Client: The target is a phosphoribosylpyrophosphate synthetase from Bacteroidota, possibly just one domain of it. Its sequence is: MEKTNMDSLVTVLAAVEKLGFQSQFEVNGKNLVSLKTDQHFLSTEVKIAHYYRFEGESSPDDSSIMYAIECNTGEKGTLIDGYGPSANLETANFITTVNSIKK

The starting design is a 79-residue minibinder: PSRAEIERLVAETARQLENVEFGDAQAEKMLRRYEALRALLPGASLDEIFEAAERLPPRARIRFNYFFQLGHFLHRLRQ

The predicted pose of the binder on its target:
Amino acid sequence: MEKTNMDSLVTVLAAVEKLGFQSQFEVNGKNLVSLKTDQHFLSTEVKIAHYYRFEGESSPDDSSIMYAIECNTGEKGTLIDGYGPSANLETANFITTVNSIKK
Amino acid sequence: PSRAEIERLVAETARQLENVEFGDAQAEKMLRRYEALRALLPGASLDEIFEAAERLPPRARIRFNYFFQLGHFLHRLRQ
């Protein structure tokens, strides 16, 4: 298969999954929701262990960030902050809130 | 495509995703599913599709949003 930016993302995803970040998360309102367990987490209940930035081939504005997140229950997973609904600021707000909390 | 057709196809896709496991092993399959959905909705904006997803039950909406965002992101990275 031809090497692409997608191959880089999949490679990073596989690597973080081997480190135990195996859940997939999505923000809904003010909560992080696990697609694996259906658990809901507040911003005070998680921390960002690391993040990875990926730039699109067409424009730097097309870049996406993947966050490796650890929840206070020990659940670990990834949250992708890419292109979404034009009015959807929920993910950005969640991350900003997590970053503003001293832990 | 009409608003009603977008809503119908989004709902159908959400039903297909109900028991799907996500993860790196499924990324290529999710990209292909994303591209198939977009081929059925020529001219539909991303905003229109996400608006249709807002009408889904909460769990289905969250899963559809993740799927679609992942597919869109992977598709753009290949461009």

What site does it cover?

Consultant: It spans a target helix bearing Met6, Leu9 and Leu13, a neighbouring sheet that includes Gln24, Glu26 and Ile80, and loop residues such as Leu35. The binder's fourth helix supplies most of the contacts. Every structure here, and every judgment that a mutation raises, lowers or preserves binding, is computed rather than measured. Each variant is made from and compared with the baseline, the best design so far.

Client: Does Arg63Tyr make it a weaker binder?

Consultant: Yes, it is predicted to be weaker. Arg63, on the fourth helix, only grazes target Leu35, yet with tyrosine there is no reliable bound arrangement. So slight a contact does not explain the loss. The starting design remains the baseline.

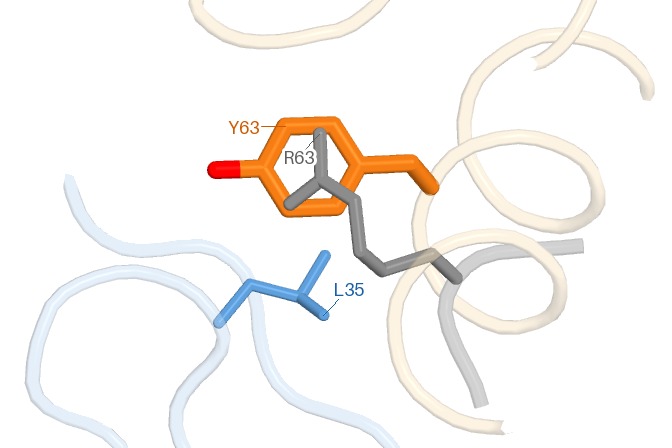
Arg63Tyr is shown with the old side chain in gray, the new one in orange and target Leu35 in blue. These views use one predicted model apiece and draw its polar contacts as dashes; the text counts only contacts that most of the models share.

Client: Were the binder to carry Ala27Met, how would it fare?

Consultant: Better than the baseline, by prediction. Alanine, on the second helix, hardly reaches target Val10, whereas methionine rests against both Val10 and Leu13. The longer, flexible side chain probably fills a hydrophobic space along the target helix. Ala27Met is carried forward.

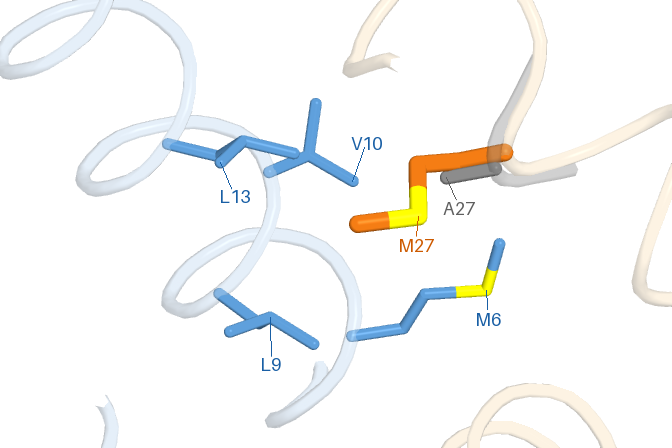
Ala27Met is shown with target Met6, Leu9, Val10 and Leu13.

Client: Is the Asp24Leu variant expected to keep, gain or lose binding?

Consultant: It is expected to lose a great deal. Asp24, on the second helix, lies against target Leu13, Ala14 and Glu17, with a backbone hydrogen bond to Glu17. Leucine removes a close pairing of negative charges, but no convincing complex forms. Aspartate often stabilizes the start of a helix, and such a role may outweigh the repulsion here.

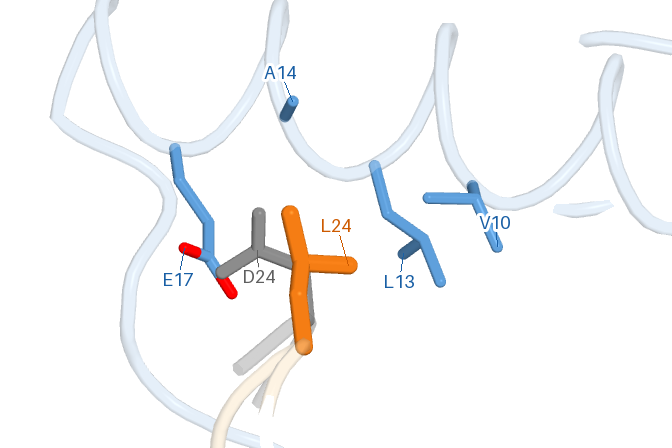
Asp24Leu is shown with target Val10, Leu13, Ala14 and Glu17.

Client: Which direction does binding move with Arg63Leu?

Consultant: Sharply downward in the prediction. In the current baseline, Arg63 donates a hydrogen bond to the backbone of target Leu35. Leucine's side chain cannot, and the binder's placement becomes uncertain. Since tyrosine also does worse, arginine's charge or reach may matter.

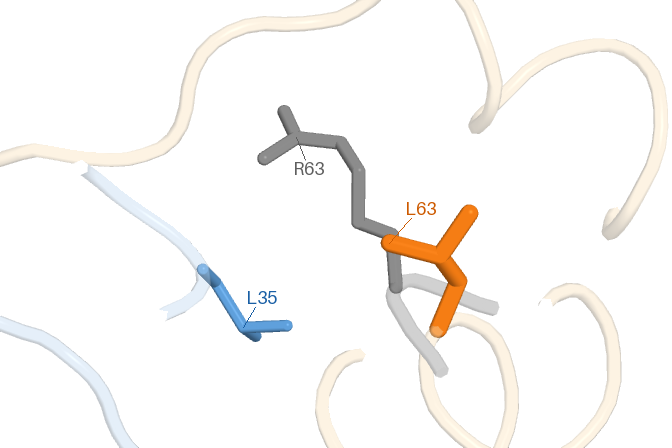
Arg63Leu is shown beside target Leu35.

Client: How does Leu31Asp affect the favourability of binding?

Consultant: The computed favourability drops steeply. Leu31, on the second helix, sits against target Met6, and the aspartate variant has no dependable docked position. Putting a charge against that nonpolar side chain probably costs both hydrophobic contact and the water that aspartate prefers around it.

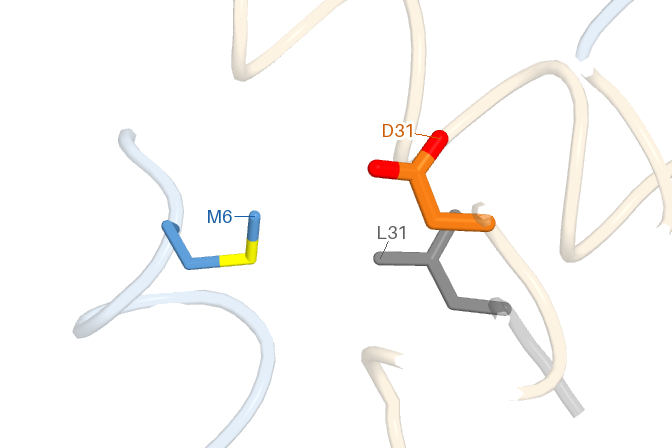
Leu31Asp is shown beside target Met6.

Client: Does Phe50Met weaken the binder?

Consultant: No, predicted binding is about the same. In this comparison, neither side chain holds a lasting contact with the target from its place on the third helix. Binder Leu46 loses its contact with target Tyr83 at little apparent cost. A tie leaves the baseline unchanged.

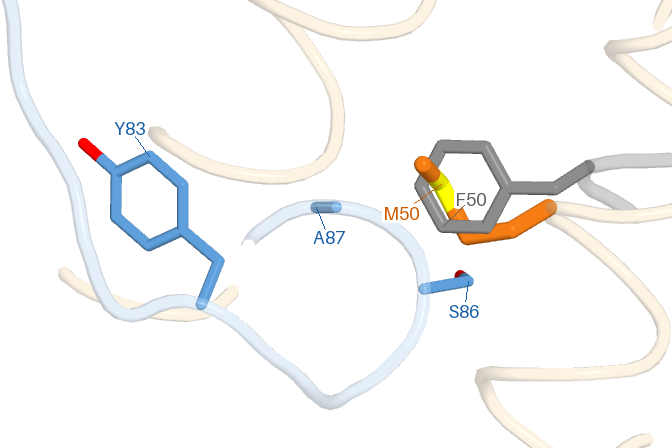
Phe50Met is shown with target Tyr83, Ser86 and Ala87.

Client: How would the binder fare with Arg76Lys?

Consultant: Likely on par with the baseline. At this fourth-helix position, both residues lie against target Asp62 and form a salt bridge with it, so lysine appears to do the same job. Arg76 stays.

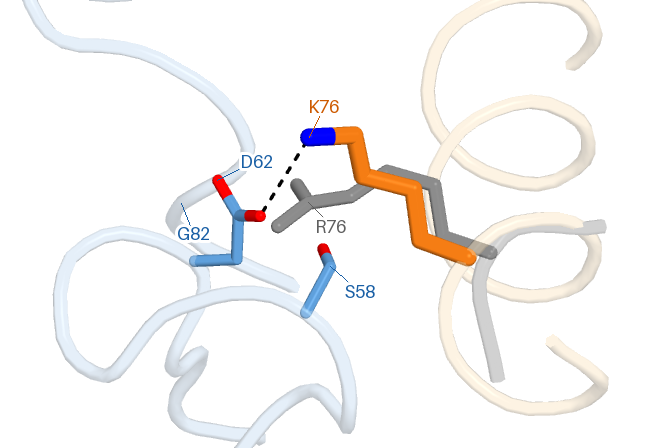
Arg76Lys is shown with target Ser58, Asp62 and Gly82.

Client: Should I expect Phe68Tyr to keep, gain or lose binding?

Consultant: Expect it to keep binding. Although position 68 is on the fourth helix, neither ring consistently engages the target. Target Tyr83 gains a contact with binder Phe73 and loses one with Leu46, with no clear net effect. The mutation is not adopted.

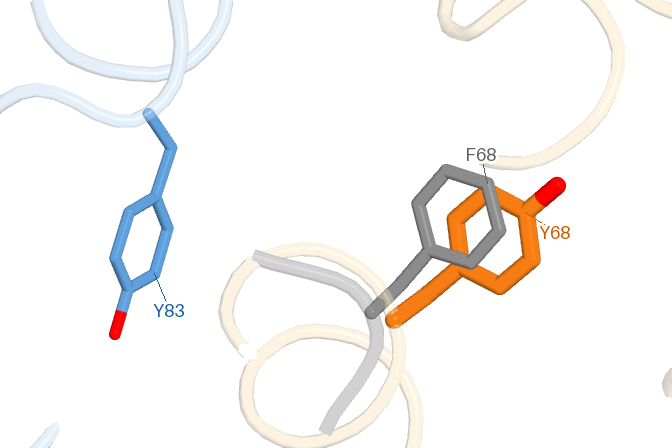
Phe68Tyr is shown with target Tyr83.

Client: Which way does binding go with Tyr66Glu?

Consultant: Downward, as modelled. Tyr66, on the fourth helix, lies across target Gln24, Glu26 and Leu35. With glutamate the binder docks differently, and residue 66 meets target Met6 instead. Losing the broad side chain and placing a negative charge near Glu26 plausibly disfavours the original arrangement.

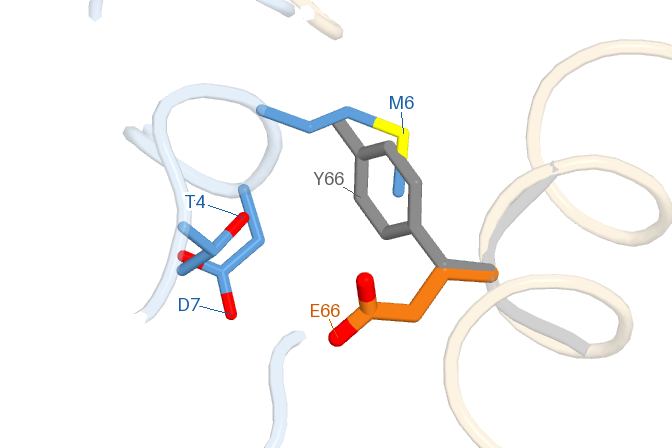
Tyr66Glu is shown with target Thr4, Met6 and Asp7, with the old binder superimposed on the new pose.

Client: What does Tyr66Phe do to the favourability of binding?

Consultant: It is predicted to fall a long way. Phenylalanine retains the ring that meets target Gln24, Glu26 and Leu35, yet no trustworthy complex emerges. Taken with glutamate, this suggests the partly polar patch suits ring and hydroxyl together, though the contacts reveal no specific partner for the hydroxyl.

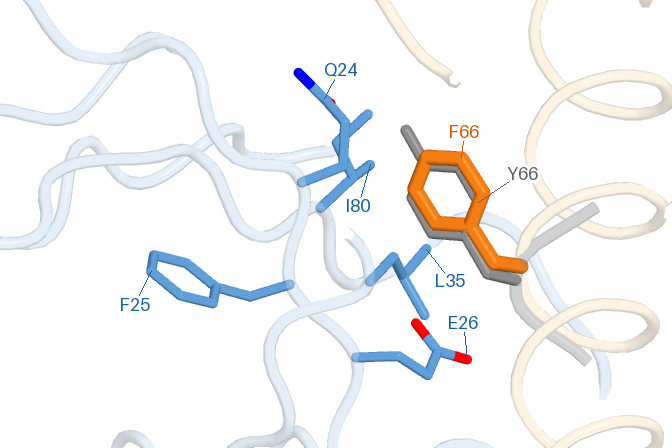
Tyr66Phe is shown with target Gln24, Phe25, Glu26, Leu35 and Ile80.

Client: Does Asp47Glu make for a weaker binder?

Consultant: No, computed binding is essentially unchanged. Asp47, on the third helix, just brushes target Ser86, and glutamate finds no regular partner. The position looks peripheral, and Asp47 stays.

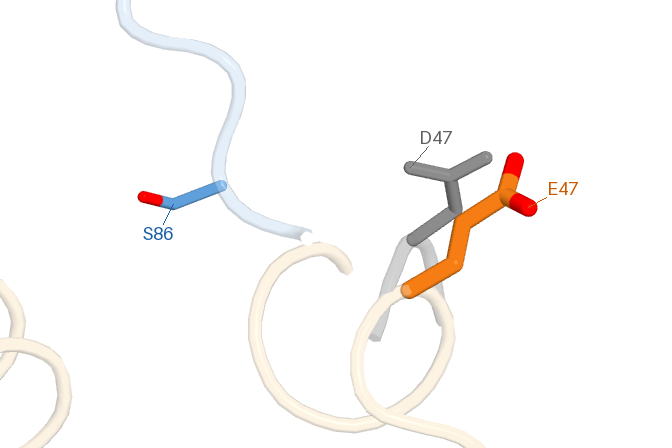
Asp47Glu is shown with target Ser86.

Client: If the binder carried Phe22Tyr, how would it compare?

Consultant: It is predicted to be far worse than the baseline. Phe22, in a binder loop, nestles against target Gln24 and Leu35, and with tyrosine the binder cannot be placed with confidence. The added hydroxyl may lack room, or be buried without a hydrogen-bond partner.

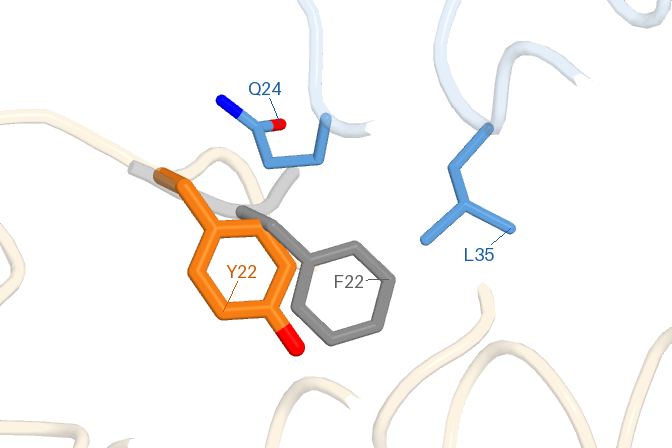
Phe22Tyr is shown with target Gln24 and Leu35.

Client: Is Gln69Arg expected to keep, gain or lose binding?

Consultant: It is expected to gain. Gln69, on the fourth helix, leans on target Tyr83. Arginine instead forms a salt bridge with target Glu26 and a hydrogen bond to the backbone of Ile80. A long, positive side chain seems to suit this acidic area, even though binder Leu46 lets go of target Tyr83. Gln69Arg joins Ala27Met in the baseline.

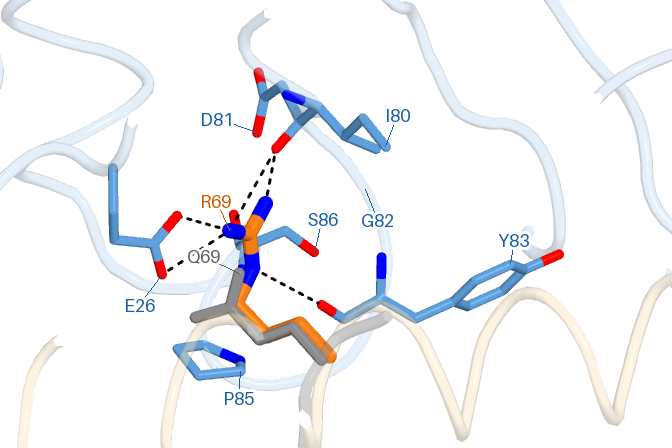
Gln69Arg is shown with target residues including Glu26, Ile80, Asp81 and Tyr83.

Client: In which direction does Phe73Ile move binding?

Consultant: Strongly upward, by prediction. Phe73, on the fourth helix, touches target Leu9, Ser64 and Tyr83, while isoleucine settles against Ile80 and Asp81. Binder Arg69 gains a salt bridge to target Asp81, and binder Leu70 now meets Ile80. Two contacts go: binder Phe50 against target Pro85, and the hydrogen bond from binder Arg63 to target Leu35. The smaller, branched side chain may let the helix seat better on the sheet. Phe73Ile is carried forward.

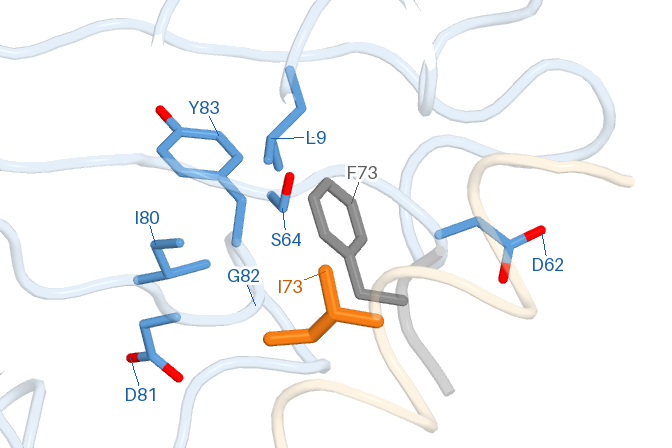
Phe73Ile is shown with target residues including Leu9, Ser64, Ile80, Asp81 and Tyr83.

Client: How is the favourability of binding affected by Gly23Gln?

Consultant: It goes down in the prediction. Gly23, in the loop before the second helix, lightly touches target Leu13, Glu17 and Gln24. Glutamine presses against Glu17, while binder Leu70 loses contact with target Ile80. Extra bulk or reduced backbone freedom may shift how the binder sits.

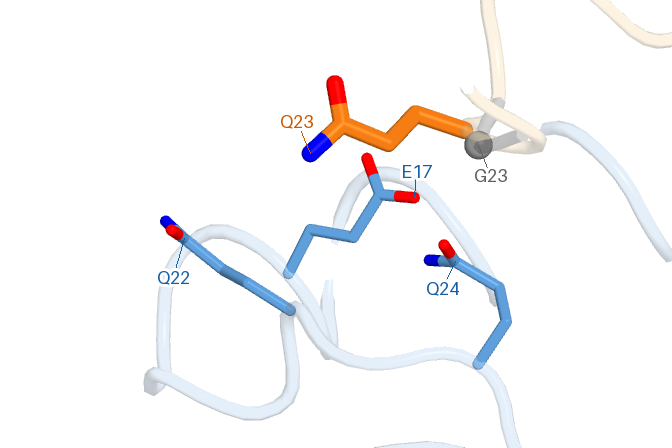
Gly23Gln is shown with target Glu17, Gln22 and Gln24.

Client: Does Arg76Asn weaken binding?

Consultant: No, it is predicted to stay about level. Asparagine still touches target Asp62 but forms no salt bridge. With lysine also tying, the charge pair appears to add little, perhaps because water competes for it. Arg76 is retained.

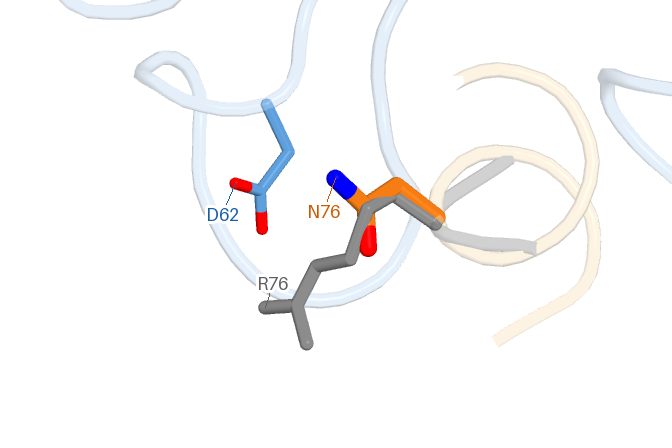
Arg76Asn is shown beside target Asp62.

Client: Which design is best overall?

Consultant: The one carrying Ala27Met, Gln69Arg and Phe73Ile. It is predicted to bind far better than the start, with a confidently modelled interface. Its sequence is: PSRAEIERLVAETARQLENVEFGDAQMEKMLRRYEALRALLPGASLDEIFEAAERLPPRARIRFNYFFRLGHILHRLRQ

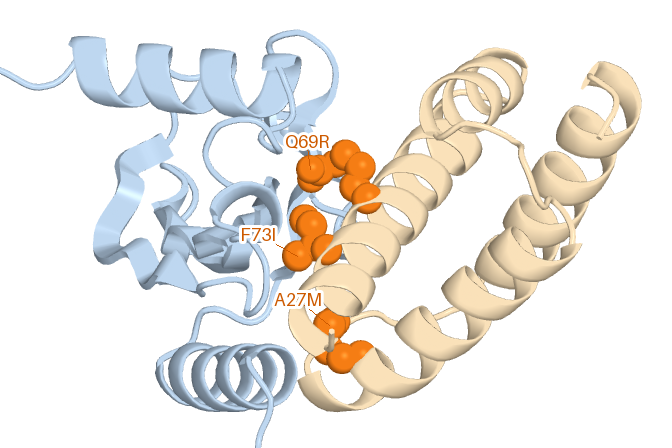
The final complex is shown with the target in pale blue, the binder in pale orange, and the Ala27Met, Gln69Arg and Phe73Ile side chains as orange spheres.

Client: So what does this target want from a binder?

Consultant: Along the target helix, the predictions favour nonpolar side chains with enough reach: binder Met27 against Val10 and Leu13, and binder Leu31 against Met6. Over the sheet, they favour arginine at 69 to pair with target Glu26 and Asp81, and a compact isoleucine at 73 against Ile80. Around target Gln24 and Leu35, they prefer phenylalanine at 22 and tyrosine at 66, and those rings are not interchangeable. Binder Arg59, Ile62, Leu70, Leu74, Leu77 and Arg78 also make contacts, but no variant tests them.

Binder positions 47, 50, 68 and 76 tolerate the substitutions tried, without benefit. The predictions argue against a negative charge at 31 or 66, glutamine in place of Gly23, leucine in place of Asp24, and leucine or tyrosine in place of Arg63.